# Side-chain swaps in a nanobody against a RelE/ParE family toxin

The target was a type II toxin-antitoxin system RelE/ParE family toxin from Actinomycetes.

Target sequence: MTYEIVWSDGAIDHLAALNERHPEAAALITAGVYDLAANPRPANASRLGGSDVYRLLLGYYRVLYEVQDKTVTVDVLSVGRSDRAR

Starting nanobody, numbered sequentially along the chain: EVQLVESGGGLVKPGGSLRLSCAASGFTLSDYDMAWFRQAPGKEREFVSAILTWGLTIYARSVKGRFTISRDNAKNSLYLQMNSLRAEDTAVYYCAAAELYAVQLEVGDFDYWGQGTLVTVSS

In silico complex, binder last:
Amino acid sequence: MTYEIVWSDGAIDHLAALNERHPEAAALITAGVYDLAANPRPANASRLGGSDVYRLLLGYYRVLYEVQDKTVTVDVLSVGRSDRAR
Amino acid sequence: EVQLVESGGGLVKPGGSLRLSCAASGFTLSDYDMAWFRQAPGKEREFVSAILTWGLTIYARSVKGRFTISRDNAKNSLYLQMNSLRAEDTAVYYCAAAELYAVQLEVGDFDYWGQGTLVTVSS
Repeated sequence: MTYEIVWSDGAIDHLAALNERHPEAAALITAGVYDLAANPRPANASRLGGSDVYRLLLGYYRVLYEVQDKTVTVDVLSVGRSDRAR
Repeated sequence: EVQLVESGGGLVKPGGSLRLSCAASGFTLSDYDMAWFRQAPGKEREFVSAILTWGLTIYARSVKGRFTISRDNAKNSLYLQMNSLRAEDTAVYYCAAAELYAVQLEVGDFDYWGQGTLVTVSS
């Protein structure tokens, strides 16, 4: 089963801003997000607080997303760093 | 110096509504990941809802669609509007703040806690 990846406007903006400063990080994040199409619940992701939101960890970066099993989609909500250092 | 004070709890019939408030002092509320947790008698404290510093709201599955988290930066306050209340929503509700990014939205991620406000849903 292959999930469709749907990016929110906010997540697109986050990724675009990252790509201008750190294109290697943007590429890593893009690849990790599209791997969710085949496996929306990989080992490097965890659910936040019993919610429908998952956090995918990719080095110093994270992706917040939801899985819609009924429509076979992954909704990407946010891209950013995994800490508050910046 | 950081304080969180919850209010608005009470007794309500099933299907009713309550609005909880959390007044913050000693810090700017919008700079923190803010959350509501609850603890029913004999159970562990569980996540209810969060609003992250950039405005993303997150809800536990059990409350999604019934509860709404919000904040008022001018009043430095966090709110939880609770609609369509059920008996299983009976608990002490806690306001919490994370000084560092709340990685998993678990009790251990939150640095500051209020004393709680009791919500009882009973016919």

Every structure and effect described here came from a computed prediction of the interface, and none was measured.

## Design 1: Trp54Tyr

The binder's Trp54, in the CDR2 loop, rested against target Leu64 and was swapped for tyrosine. The predicted call on Trp54Tyr: better, making it the incumbent.

Tyr54 only grazed target His14. A smaller, more polar ring may have been easier to accommodate, but the contacts did not explain the gain.

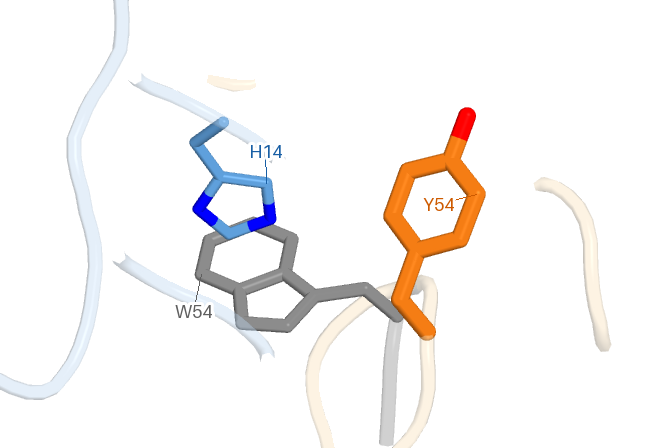
Trp54Tyr near target His14, with the old binder laid onto the new pose, the old side chain gray, the new one orange and target residues blue. Each close-up shows one of several predicted models, with close polar atoms joined by dashes; some don't hold up in repeat predictions, and the text doesn't count them.

## Design 2: Ile58Val and Phe110Trp

Binder Ile58, in CDR2, sat against target Val53, while Phe110, in CDR3, had no steady partner on the target. For the binder in the complex, Ile58Val with Phe110Trp was predicted to reduce affinity sharply, and the incumbent stayed.

No reliable pose emerged. Valine is one carbon smaller than isoleucine and may have left a gap in the packing, though the tryptophan could also have contributed.

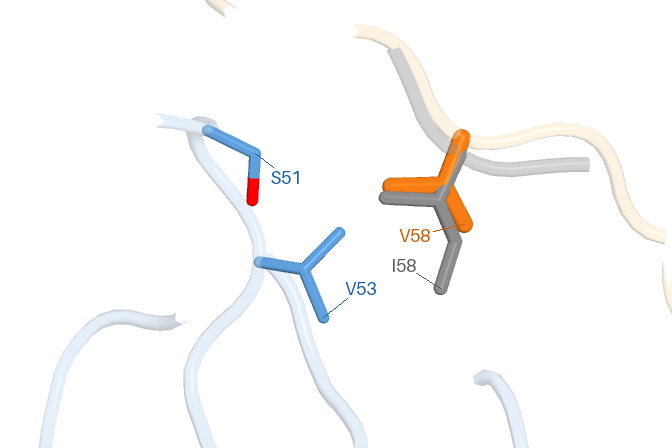
Ile58Val beside target Ser51 and Val53.

## Design 3: Ala102Tyr and Asp109Trp

In the binder's CDR3, Ala102 brushed target Arg84, and Asp109 made a backbone hydrogen bond to it. Against the target, Ala102Tyr with Asp109Trp made for essentially unchanged predicted binding, and neither was kept.

Both new rings lay against Arg84, Tyr102 hydrogen-bonded to it, and the backbone bond survived. Binder Val103 also reached target Leu64, and binder Gln104 bonded to target Arg55. Extra contacts evidently did not guarantee a better design.

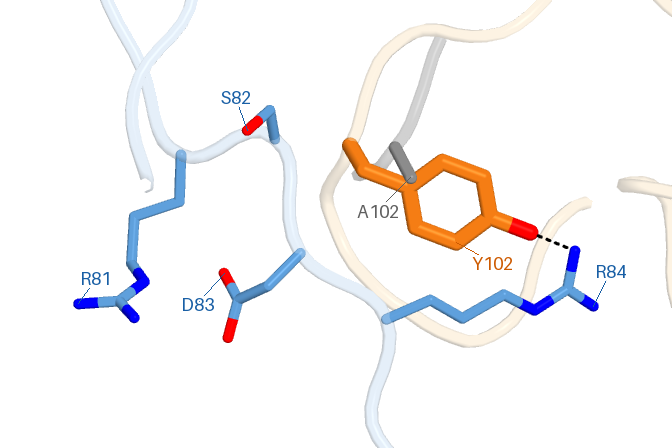
Ala102Tyr beside the target stretch from Arg81 to Arg84.

## Design 4: Leu100Glu and Val103Glu

Two hydrophobic CDR3 residues became acidic: Leu100, which leaned on target Arg84, and Val103, which skimmed target Leu48 and Arg55. The predicted call on the pair: better. Both swaps joined Tyr54 in the incumbent.

Glu100 formed a salt bridge with Arg84, Glu103 kept the same light contacts, and binder Tyr54 gained a hydrogen bond to target Arg62. Negative charge plausibly suited this arginine-rich surface, although neither swap could be credited alone.

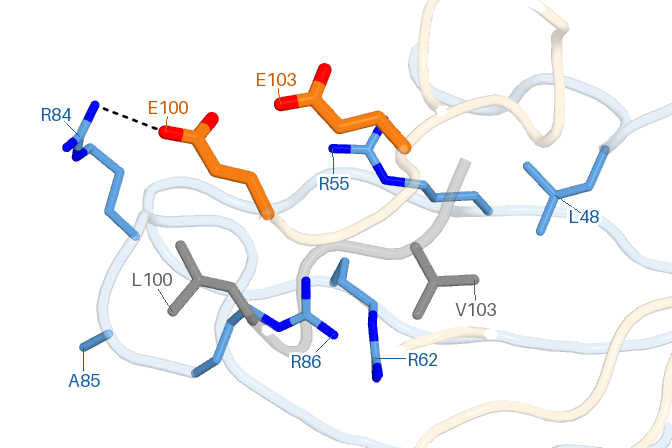
Leu100Glu and Val103Glu among target Leu48, Arg55, Arg62, Arg84 and Arg86.

## Design 5: Asp31Tyr and Tyr101Phe

Binder Asp31, in CDR1, made no steady target contact. Binder Tyr101 hydrogen-bonded to target Arg62 and lay against it and Arg86. In the complex, the Asp31Tyr and Tyr101Phe variant was an affinity-reducing change by prediction, and it was dropped.

Tyr31 found no partner, and Phe101 only grazed target Arg62, Arg81 and Arg84. Binder Tyr54 lost its bond to Arg62, although binder Glu103 and Asp109 gained bonds to Arg84. Removing the hydroxyl at 101 may have cost Arg62 a useful polar partner, but that swap was not isolated.

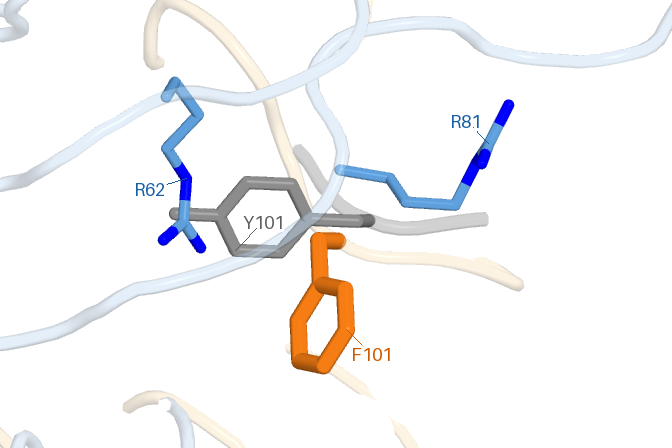
Tyr101Phe near target Arg62 and Arg81, with the old binder laid onto the new pose.

## Design 6: Ile58Ala

This swap trimmed binder Ile58, the partner of target Val53, to a methyl group. Against the target, Ile58Ala made for a far worse predicted binder, so the incumbent stood.

The binder could not be placed with confidence. As a lone swap, this implicated position 58 directly, probably through lost hydrophobic packing.

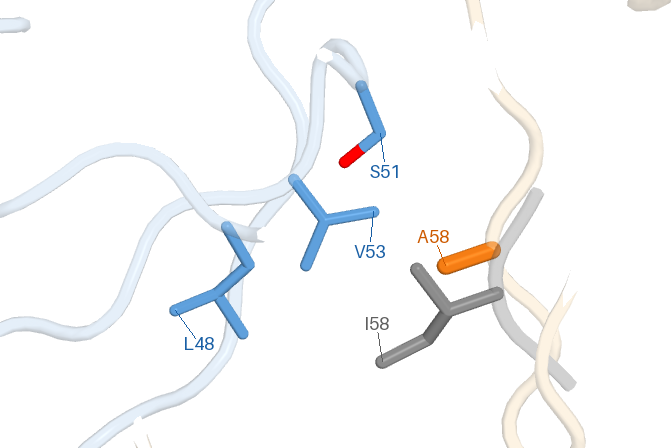
Ile58Ala beside target Leu48, Ser51 and Val53.

## Design 7: Tyr101Glu

Glutamate replaced binder Tyr101, which had touched target Arg62 and Arg86 and hydrogen-bonded to the former. The predicted call on Tyr101Glu: better, and the swap entered the incumbent.

Glu101 formed a salt bridge with Arg62, and binder Glu103 settled against target Arg55, while binder Lys64 lost its bridge to target Asp52. A carboxylate offers arginine both hydrogen bonding and opposite charge, which likely served better than tyrosine's hydroxyl or phenylalanine's bare ring.

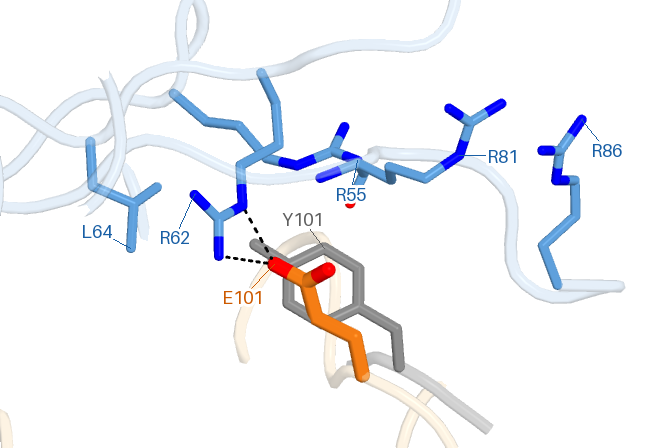
Tyr101Glu among target Arg55, Arg62, Leu64, Arg81 and Arg86.

## Design 8: Tyr59Phe and Leu105Asp

Binder Tyr59 lightly touched target Ser51, and binder Leu105 nestled against target Leu48. For the bound nanobody, Tyr59Phe with Leu105Asp was computed to be strongly affinity-reducing. Neither was carried forward.

There was no trustworthy pose to inspect. Placing a charge against leucine costs hydration with little in return, so Asp105 was the likelier cause, though Phe59 could not be cleared.

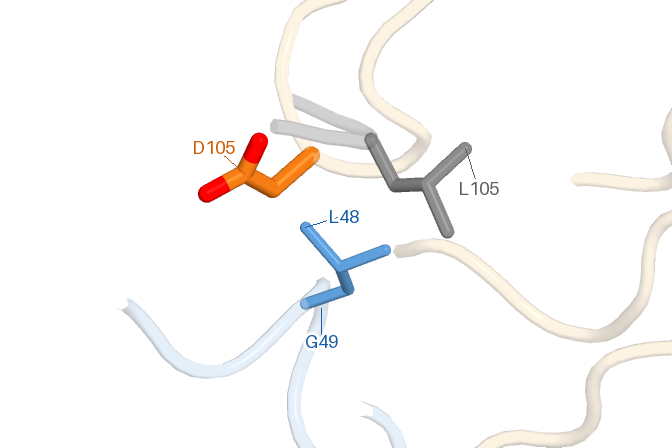
Leu105Asp beside target Leu48 and Gly49.

## Design 9: Leu56His and Leu105Tyr

Two binder leucines became polar rings: Leu56, against target Leu77, and Leu105, against target Leu48. The pair made for a far worse binder in the prediction, leaving the incumbent in place.

Both rings kept those partners. His56 also touched target Ser78 and bonded to the Leu77 backbone, and binder Glu101 gained a bridge to target Arg55. However, binder Tyr54 lost the hydrogen bond and packing it had with Ser78 in the incumbent, and binder Gln104 lost its bond to target Ser46. Either ring may have displaced its neighbours.

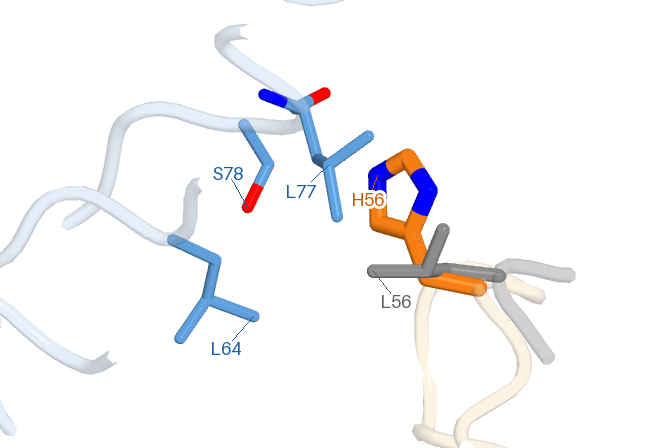
Leu56His near target Leu64, Leu77 and Ser78.

## Design 10: Ile58Leu and Glu100Asp

Binder Ile58 still met target Val53, whereas Glu100 no longer held a steady target contact in the incumbent. The predicted call on Ile58Leu with Glu100Asp: far worse. Both were discarded.

Leu58 still reached Val53, and Asp100 grazed target Arg86. Binder Lys64 and Glu103 gained salt bridges to target Asp52 and Arg55, but binder Gln104 lost its bonds to target Ser46 and Gly49. Different branching at 58 may have shifted the fit, though the shorter acid could share responsibility.

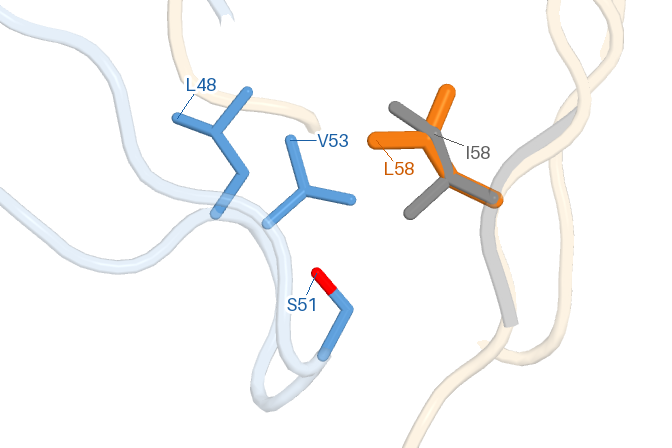
Ile58Leu beside target Leu48, Ser51 and Val53.

## Design 11: Glu101Ala and Leu105Asp

Binder Glu101 paired with target Arg62, and binder Leu105 lay on target Leu48. In the modelled complex, Glu101Ala with Leu105Asp reduced affinity greatly, and the incumbent remained.

No dependable pose resulted, perhaps because a salt bridge and a hydrophobic contact were both given up. Both designs containing Asp105 fared this way, which cast suspicion on it without isolating it.

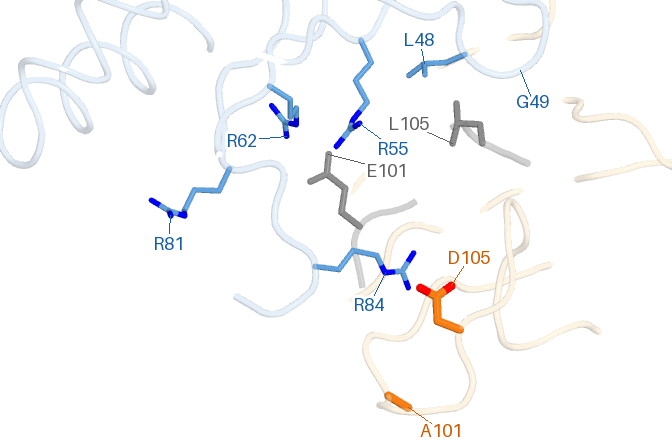
Glu101Ala and Leu105Asp near target Leu48, Gly49, Arg55 and Arg62, with the variant laid onto the earlier design's pose.

## Design 12: Ile58Gln

Glutamine took the place of binder Ile58 opposite target Val53. Against the target, Ile58Gln made for a much poorer predicted binder and was not kept.

The pose was again uncertain. Glutamine has bulk but ends in a polar amide, suggesting that this site needed nonpolar character and shape as well as size.

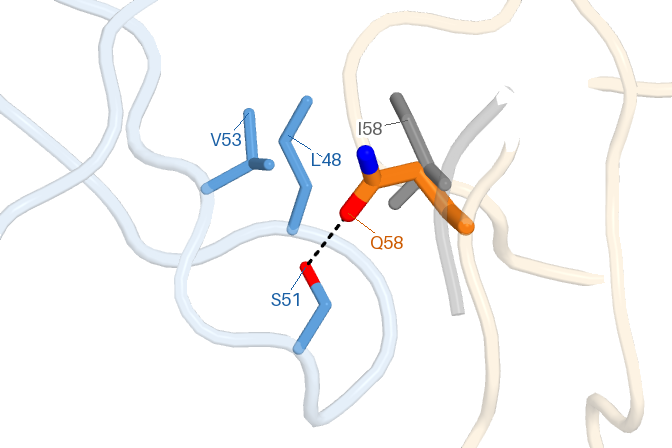
Ile58Gln beside target Leu48, Ser51 and Val53.

## Design 13: Leu56Asn

Binder Leu56, resting on target Leu77, became the similarly shaped but polar asparagine. The predicted call on Leu56Asn: far worse, so leucine stayed.

Asn56 still touched Leu77, but binder Tyr54 let go of target Ser78, and binder Gln104 lost its bond to target Ser46. Leucine's hydrophobic contact may have steadied those other interactions.

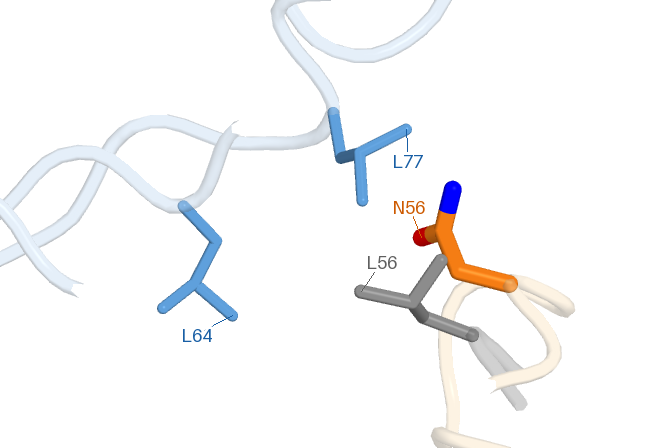
Leu56Asn near target Leu64 and Leu77.

## Design 14: Leu56Glu

Here a negative charge replaced binder Leu56 against target Leu77. For the binder in the complex, Leu56Glu brought a large predicted loss of affinity and was set aside.

Glu56 stayed on Leu77 and binder Glu103 gained a bridge to target Arg55, yet binder Tyr54 again lost target Ser78. All three polar replacements at 56 shared that loss, consistent with a need for nonpolar packing there.

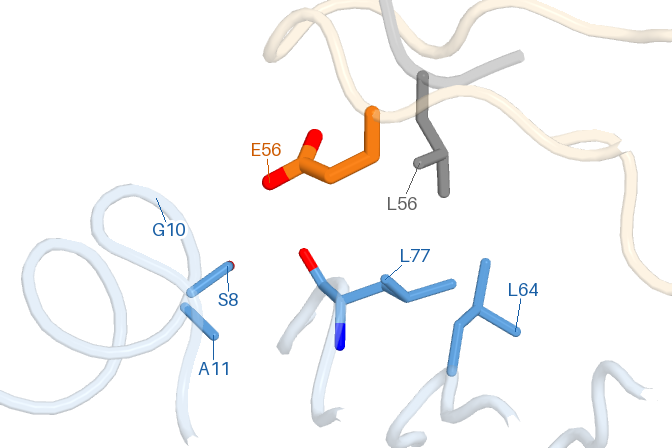
Leu56Glu among target Ser8, Gly10, Ala11, Leu64 and Leu77.

## Design 15: Glu103Asp

Binder Glu103, lying along target Arg55, was shortened by one carbon. Against the target, Glu103Asp made for a worse predicted binder, and the incumbent held.

Asp103 touched target Arg55 and Ser82, making both a salt bridge and a backbone hydrogen bond with the arginine. These seemingly favorable contacts did not explain the decline.

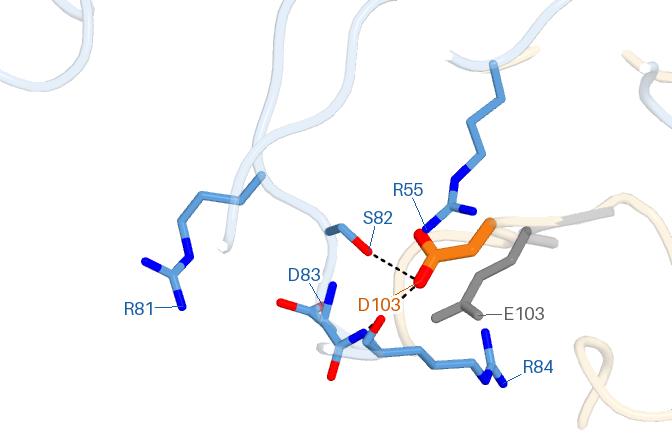
Glu103Asp near target Arg55 and the stretch from Arg81 to Arg84.

## Design 16: Glu103Phe

An aromatic ring replaced binder Glu103 beside target Arg55. The predicted call on Glu103Phe: worse, so glutamate was retained.

Phe103 made a backbone hydrogen bond to Arg55 and lay against target Ser82, Asp83 and Arg84. Binder Lys64 regained its bridge to target Asp52, but binder Gln104 lost its bonds to target Ser46 and Gly49. Taken with the aspartate result, this hinted that both length and charge mattered at 103.

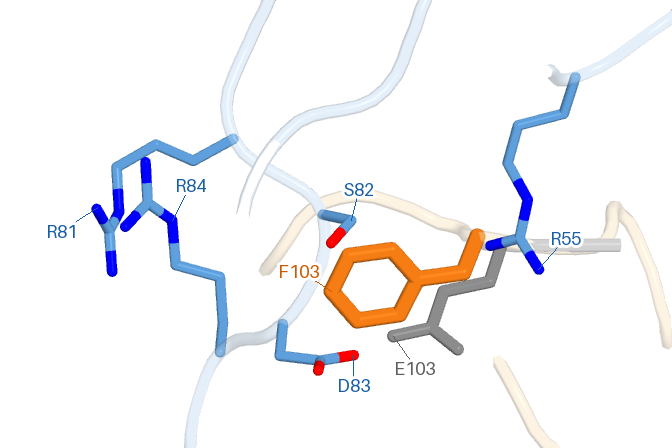
Glu103Phe near target Arg55 and the stretch from Arg81 to Arg84.

## Design 17: Asp111Gly

Binder Asp111, in CDR3, had no lasting target contact and became glycine. In the complex, Asp111Gly was predicted to be roughly affinity-neutral, and the incumbent stayed.

Gly111 made no steady contact either, so this position probably contributed little to the interface.

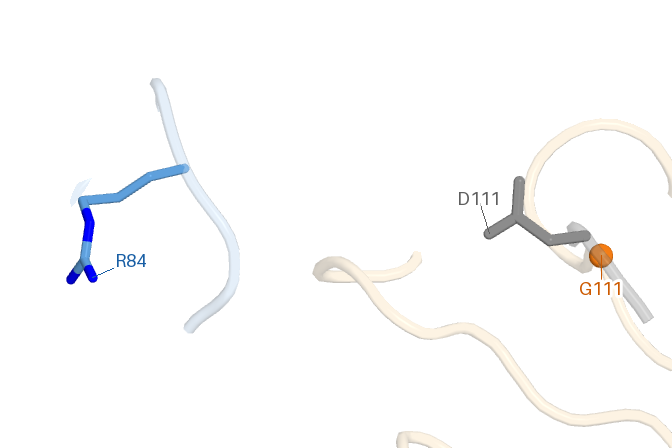
Asp111Gly with target Arg84.

## The overall best design

Design 7 finished on top, carrying Trp54Tyr, Leu100Glu, Tyr101Glu and Val103Glu. Its predicted binding ranked far above the start's, although its modelled interface was only moderately confident.

Final sequence: EVQLVESGGGLVKPGGSLRLSCAASGFTLSDYDMAWFRQAPGKEREFVSAILTYGLTIYARSVKGRFTISRDNAKNSLYLQMNSLRAEDTAVYYCAAAEEEAEQLEVGDFDYWGQGTLVTVSS

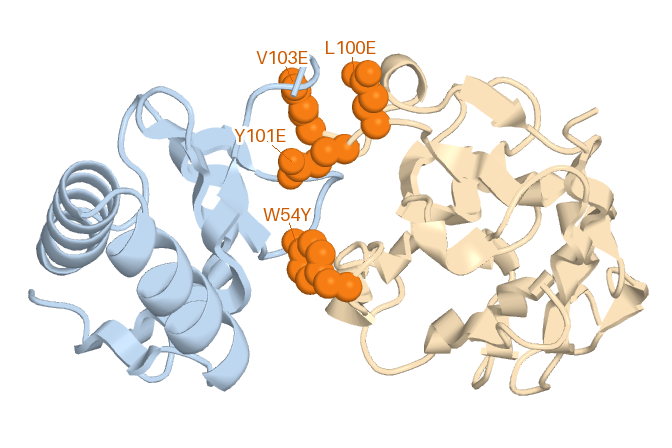
The whole final complex, with the target pale blue, the binder pale orange and side chains that differ from the start as orange spheres.

## What this target wants from a binder

The predictions favored three aliphatic contacts: binder Leu56 on target Leu77, Ile58 on target Val53, and Leu105 on target Leu48. Single swaps supported the first two, while the case for Leu105 rested on paired swaps.

Toward the target's arginines they favored glutamate, with binder Glu101 bridging to Arg62 and Glu103 lying along Arg55. Glu100's own contribution remained unclear. At 54 they preferred tyrosine to tryptophan, with Tyr54 finally hydrogen-bonding to target Arg62 and Ser78.

Binder Gln104's bonds to target Ser46 and Gly49 seemed worth preserving, since several poorer designs lost one or both. The binder's framework added contacts that were never varied: Phe47 on target Gly49, and salt bridges from Arg61 and Lys64 to target Asp52 and Glu66.

The predictions disfavored shrinking position 58, making 56 or 58 polar, putting aspartate or phenylalanine at 103, and probably placing an acid at 105. Overall, they favored glutamate facing the arginines and well-fitted hydrocarbon facing the leucines and valine.